# Editing a minibinder against a DUF4352 domain-containing protein

The target is a DUF4352 domain-containing protein from Bacteroidota.

Target sequence: MVPAAQGYVKISRDDNKNYAIQIEIKNLAESTRLHPPKAAYVVWMETTDNGTKNLGNLKSSSGFFTSGLTGTLEAVTPFKPKRVFITAEDRSNINYPGTQAVLSTKTF

Starting binder: SPEEDDAAFQAAAREFRRAVERDGERPVTAVRRIVRENPELSEIVRMQLWIHRLLYALANGLEGESQ

Co-folded model of the target and the binder:
């Protein structure tokens, strides 16, 4: 069996000078199976001059023929992304990330 | 152009996968090297590569690889 499914990412500028960000990830472990269990994966974006923004939760769905979840996010933001990271959180509508980051990027 | 960006990203993503899976390069190191070796990559493509690495690590259960 080949390695697990890959992530997909697309960033584009829309007609209003916004960044449109599309993310899809397969083989995502349920956030409730983390140690400790969490309610959601939240995607965050650091900006140059406007702090850290909550881009939204990865929406989870089961796909046919997969053992993991497919997580998706579609977001639009007027701010230029400088770094993106993901946390696992106890609730989904928070304004500040918790201290337990799951993964992050380098500054772009 | 969007078409050039898409082609450049697909090529870079293929190189990333090859470096990590075949050569055993650490994912962060692979992205840093690809960006350094291809200065013509647009800012959009560079953003996509870094997010791609993040998604790759999450899908494969790699904790702490953000270092």
């Amino acid at each position: 069996m080949v390695p697990a499914a890959q992530g997909y990412v697309k960033i584009s500028r829309d007609d209003n000078k916004n960044y449109a960000i599309q993310i899809e990830i397969k083989n995502l472990a349920e956030s409730t199976r983390l140690h400790p269990p969490k309610a959601a994966y939240v995607v965050w974006m650091e900006t140059t001059d406007n702090g850290t923004k909550n881009l939204g939760n990865l929406k989870s769905s089961s796909g046919f023929f997969t053992s993991g979840l497919t997580g998706t996010l579609e977001a639009v933001t007027p701010f230029k992304p400088k770094r993106v990271f993901i946390t696992a959180e106890d609730r989904s509508n928070i304004n500040y990330p918790g201290t337990q980051a799951v993964l992050s990027t380098k500054t772009f | 152009s969007p078409e050039e960006d898409d082609a450049a990203f697909q090529a870079a993503a293929r190189e990333f996968r090859r470096a990590v899976e075949r050569d055993g390069e650490r994912p962060v190191t692979a992205v840093r090297r690809i960006v350094r070796e291809n200065p013509e990559l647009s800012e959009i493509v560079r953003m996509q590569l870094w997010i791609h690495r993040l998604l790759y690590a999450l899908a494969n259960g790699l904790e702490g690889e953000s270092q």

All structures and binding effects described here were computed, not measured.

## Asp6 to Glu

All told, the Asp6 to Glu variant was predicted to bind no differently. Both acidic side chains, on the binder's first helix, only grazed the target's Lys10. The baseline stayed.

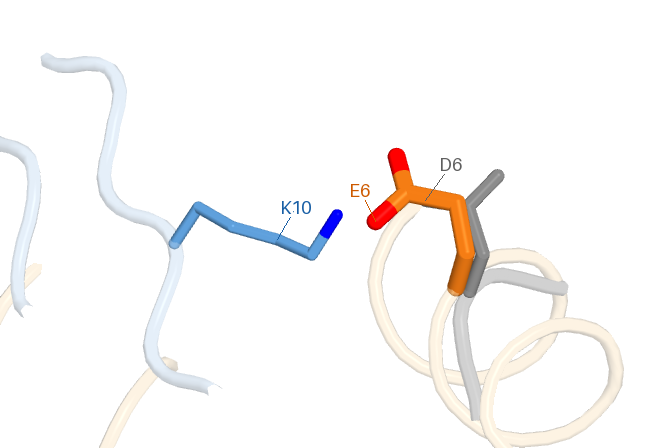
Asp6 to Glu beside Lys10, with the old side chain gray, the new one orange and target residues blue. Dashes in these pictures mark polar contacts in a single prediction; the discussion ignores those that don't recur across predictions.

## Glu21 to Asp and Glu65 to Arg

These substitutions reduced predicted affinity and were dropped. Glu21 in the first helix and Glu65 in the tail had brushed the target's Pro3 and Leu103, respectively; neither replacement made steady contact. The binder's Ile44 also lost target Tyr19, and its Gln48 lost Val9.

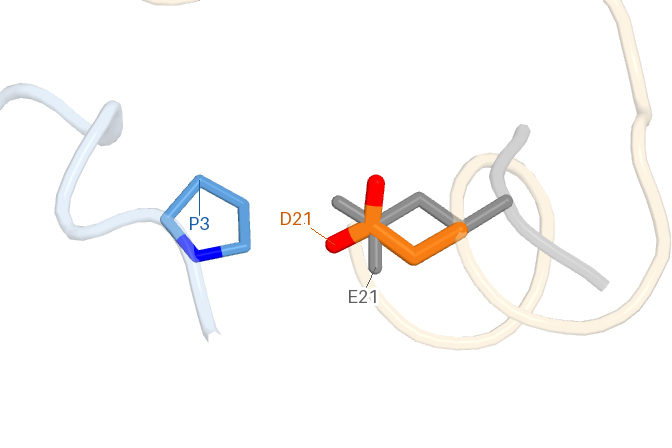
Glu21 to Asp near target Pro3.

## Leu55 to Ile

Engineered into the baseline, Leu55 to Ile tightened predicted binding and was carried forward. On the third helix, leucine had rested against the target's strand residues Gly7, Ile23 and Ile25. Isoleucine kept these and added Gln6 and Val9, while neighboring contacts shifted. Branching closer to the backbone may suit this largely nonpolar surface.

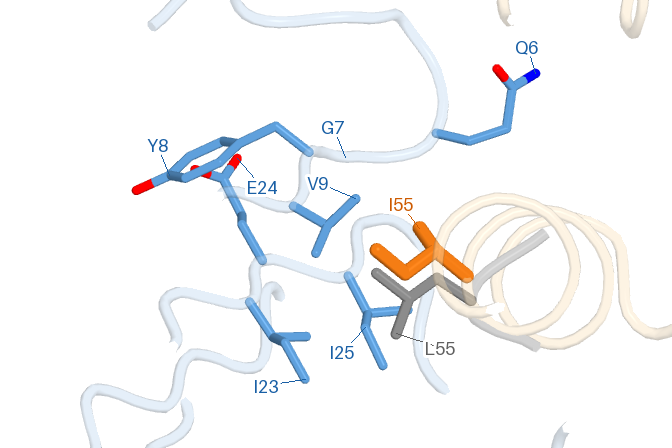
Leu55 to Ile among target Gln6, Gly7, Val9, Ile23 and Ile25.

## Glu21 to Thr and Leu54 to Met

With these edits, the binder was expected to hold more loosely, so the baseline stayed. Thr21 lost a glancing contact with target Gln6. Met54, on the third helix, retained leucine's target partners Val84, Ile86, Leu103 and Thr105 and added Ser104. These contacts did not explain the decline.

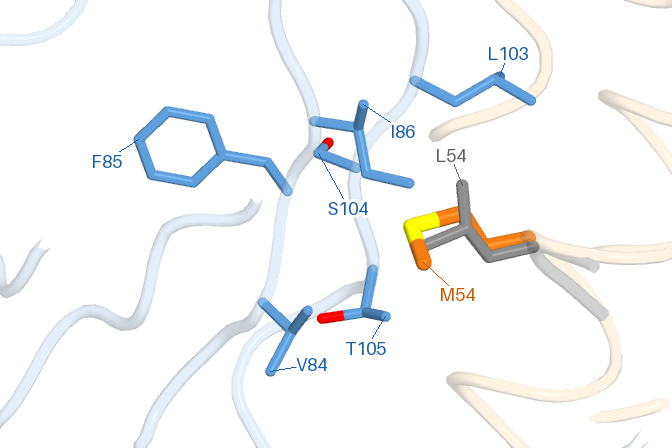
Leu54 to Met beside target Val84, Ile86, Leu103, Ser104 and Thr105.

## Arg17 to Tyr and Leu54 to Lys

This pair proved strongly affinity-reducing in the prediction and was discarded, having yielded no reliable complex. Arg17, on the first helix, had only skimmed the target's Ala5 and Gln6, whereas Leu54 sat against hydrophobic side chains. Burying lysine's charge there was plausibly costly, though neither edit was tested alone.

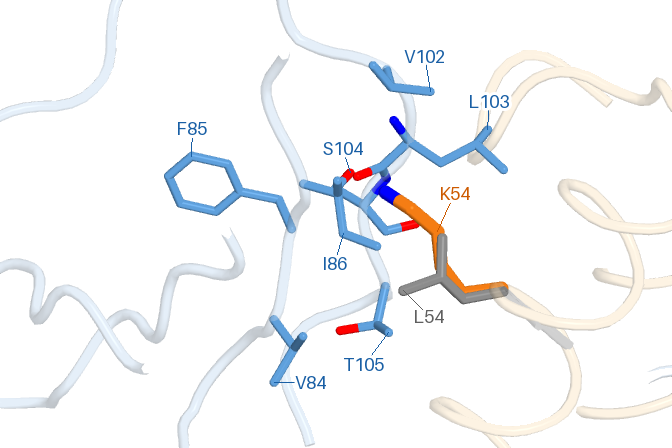
Leu54 to Lys, overlaid on the earlier pose, near target Val84, Ile86 and Leu103.

## Leu54 to Phe and Glu63 to Arg

Introducing these edits gave far looser predicted binding and no trustworthy pose, leaving the baseline unchanged. Glu63, in the tail, had made no lasting target contact, so suspicion fell on position 54, where a rigid ring might not fit leucine's space.

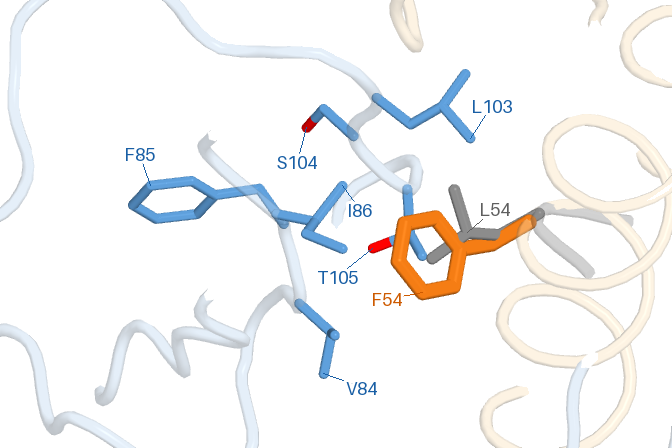
Leu54 to Phe near target Val84, Ile86, Leu103 and Thr105.

## Ile51 to Tyr

Overall, the Ile51 to Tyr variant was predicted to bind much more weakly and was dropped. Isoleucine, midway along the third helix, had nestled against the target's Val9, Ile23 and Phe108. The variant could not be placed with confidence; tyrosine was probably too bulky or polar for this hydrophobic site.

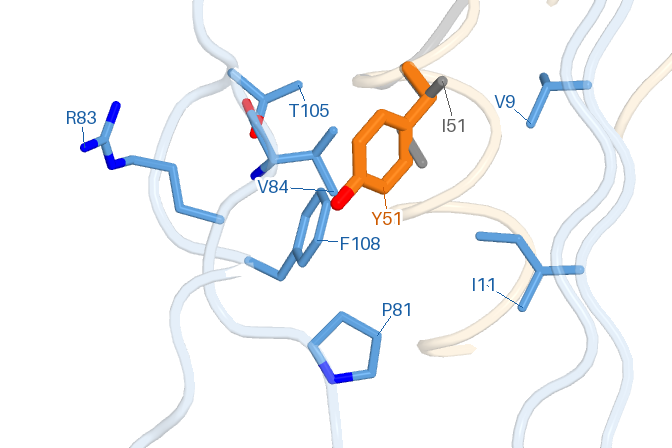
Ile51 to Tyr, overlaid on the earlier pose, near target Val9, Val84 and Phe108.

## Ala59 to Leu

The Ala59 to Leu substitution sharply reduced predicted affinity and was not kept. Alanine, late in the third helix, had touched target Gln6; leucine also reached Ala5, Ile25 and Leu28. However, the binder's Ile55 lost Gly7 and Val9, and its Tyr56 lost Gln6. The larger side chain may have wedged the helix away from its neighbors' partners.

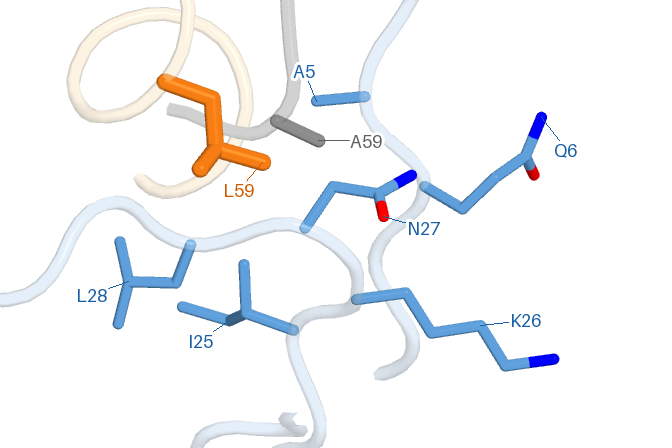
Ala59 to Leu among target Ala5, Gln6, Ile25 and Leu28.

## Ile55 to Thr

Built into the baseline, Ile55 to Thr loosened predicted binding and was discarded. Of isoleucine's target partners, threonine retained only Ile25. Although it branches similarly, it is smaller and carries a hydroxyl, which likely suited this greasy surface poorly.

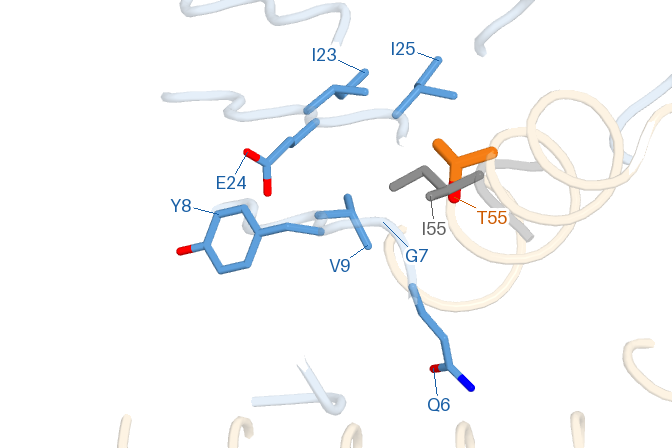
Ile55 to Thr near target Gly7, Val9, Ile23 and Ile25.

## Gln10 to Leu and Ile55 to Val

With this pair, predicted binding roughly matched the baseline, which stayed. Val55 held only the target's Gly7 and Ile25. In the first helix, Gln10 had grazed target Val2, whereas Leu10 leaned on Pro3, and the binder's Asp6 gained a salt bridge to Lys10. Those gains may have offset valine's shorter reach.

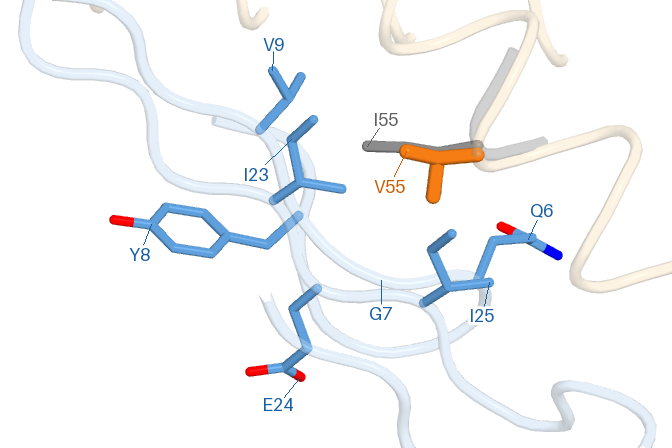
Ile55 to Val near target Gly7, Val9, Ile23 and Ile25.

## Ile44 to Glu and Ile55 to Met

The prediction marked this pair as severely affinity-reducing, with no dependable pose, and it was dropped. Ile44, early in the third helix, had covered the target's Ile11 and Tyr19. Glutamate brought charge to that hydrophobic patch, while methionine removed the branching at 55; either could have hurt.

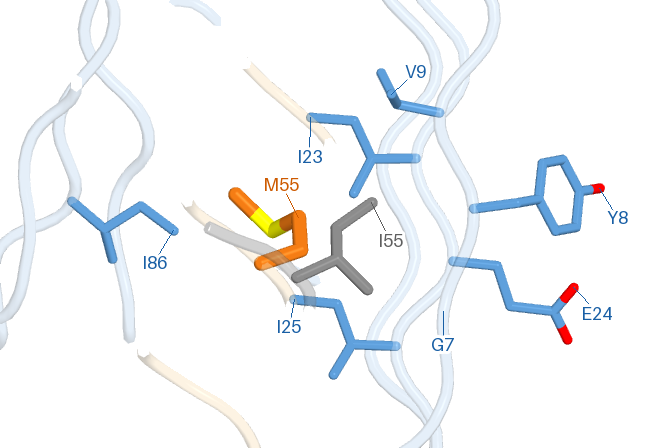
Ile55 to Met near target Val9, Ile23 and Ile25.

## Leu58 to Phe

Introducing Leu58 to Phe gave looser predicted binding, so leucine stayed. From the third helix it had contacted the target's Ile25 and Leu103; phenylalanine additionally reached Leu28, Tyr41, Ile86 and Val102. Wider contact did not help, perhaps because the ring fitted awkwardly.

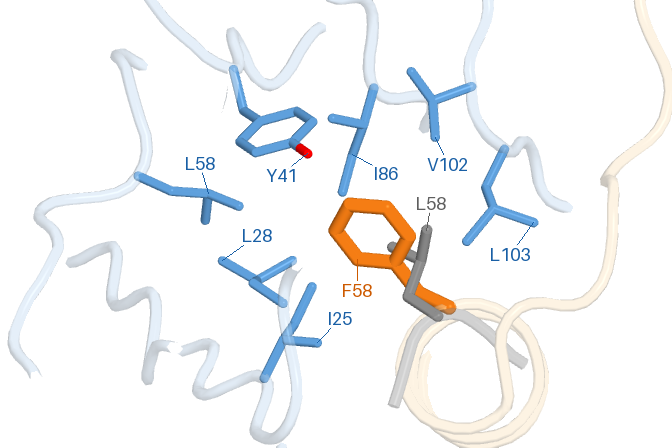
Binder Leu58 to Phe among target Ile25, Leu28, Tyr41, Ile86, Val102 and Leu103.

## Asp6 to Glu and Arg53 to Met

All told, this variant was predicted to bind more strongly and became the baseline. Asp6 had lacked steady contact here, but Glu6 formed a salt bridge with target Lys10. On the third helix, Arg53 had brushed target Ser104, and Met53 brushed Thr105 too. The binder's Arg32 also settled against target Lys106.

Removing a positive charge near that lysine may have helped. Glu6 alone had been neutral, but on an earlier baseline, so the credit remained uncertain.

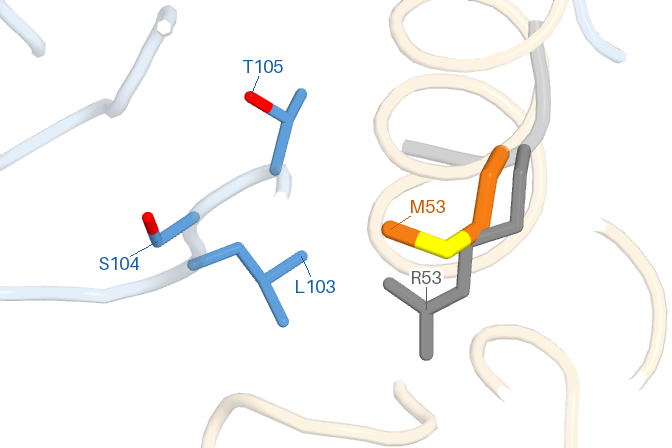
Arg53 to Met beside target Leu103, Ser104 and Thr105.

## Ile44 to Val

The Ile44 to Val substitution lowered predicted affinity and was dropped. Valine kept the target's Ile11 but lost Tyr19. Despite small contact gains elsewhere, the result suggested that isoleucine's extra carbon mattered for spanning this patch.

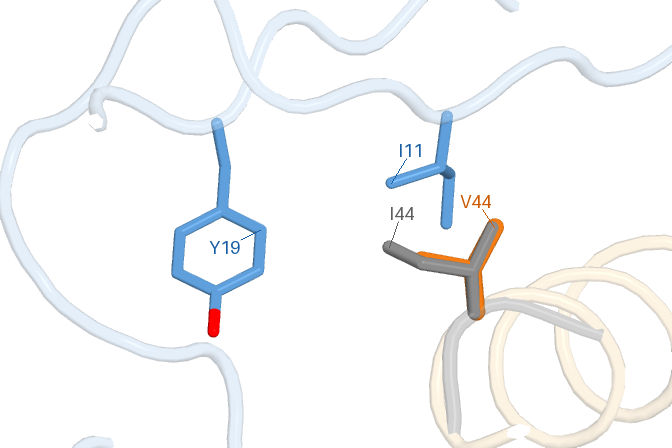
Ile44 to Val beside target Ile11 and Tyr19.

## Ile51 to Ala and Ile55 to Leu

Engineered into the baseline, these edits greatly loosened predicted binding, left no credible pose and were discarded. Leu55 had been tolerated in the starting binder, making Ala51 the likelier cause. Its methyl group would scarcely fill isoleucine's place among the target's Val9, Ile23, Val84 and Phe108.

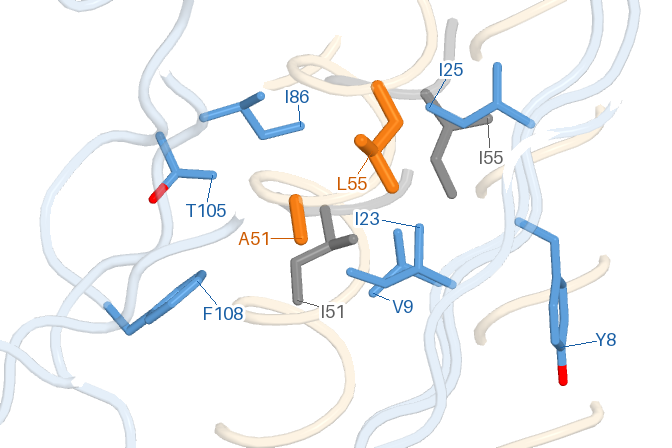
Ile51 to Ala and Ile55 to Leu near target Val9, Ile23, Ile25 and Phe108.

## Ala57 to Ile and Gln67 to Ile

With these edits, the binder was expected to hold more tightly, and both were kept. Ile57, on the third helix, met target Leu103 as alanine had, but with more nonpolar surface. Gln67, at the tail's tip, had made no stable contact; Ile67 lay against the target's Ser104, Thr105 and Lys106. Either edit could have supplied the gain.

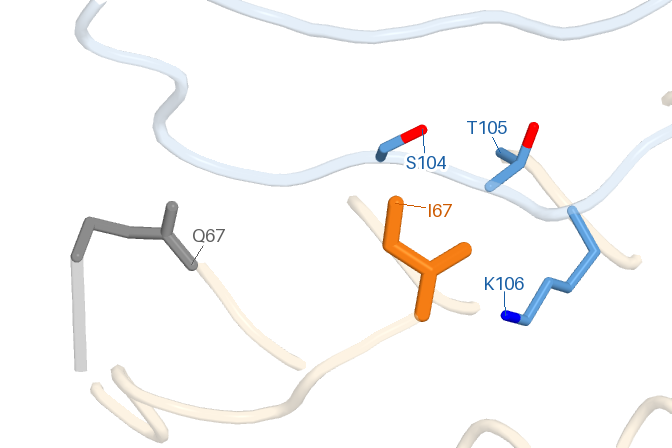
Gln67 to Ile beside target Ser104, Thr105 and Lys106, with the old binder overlaid on the new pose.

## What the target wants from a binder

The best design carried Asp6 to Glu, Arg53 to Met, Leu55 to Ile, Ala57 to Ile and Gln67 to Ile. It had a confidently modelled interface and was predicted to bind far better than the start.

Final binder: SPEEDEAAFQAAAREFRRAVERDGERPVTAVRRIVRENPELSEIVRMQLWIHMLIYILANGLEGESI

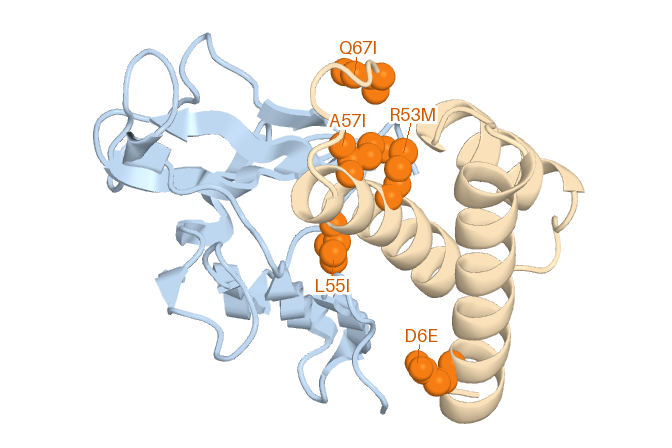
The final complex, with the target pale blue, the binder pale orange and changed side chains as orange spheres.

The predictions favored a third helix laying medium-sized aliphatic side chains across the target's hydrophobic strands: isoleucine at binder positions 44, 51 and 55, leucine at 54 and 58, and a small alanine at 59. The binder's Met47, Gln48 and Trp50 also carried the interface but were never varied; Gln48 hydrogen-bonded to the backbone of target Ile11.

Around this core, binder Glu6 and Glu43 paired with target Lys10 and Lys80. Nonpolar residues at 53, 57 and 67, near target Leu103 to Lys106, accompanied predicted gains, though only in paired edits.

The predictions argued against aromatic rings at 51 and 58, extra bulk at 59, shortening at 44 and threonine at 55. Less directly, they disfavored charge at 44 or 54, a ring at 54 and alanine at 51. Fit appeared to matter more than how many target residues a side chain reached.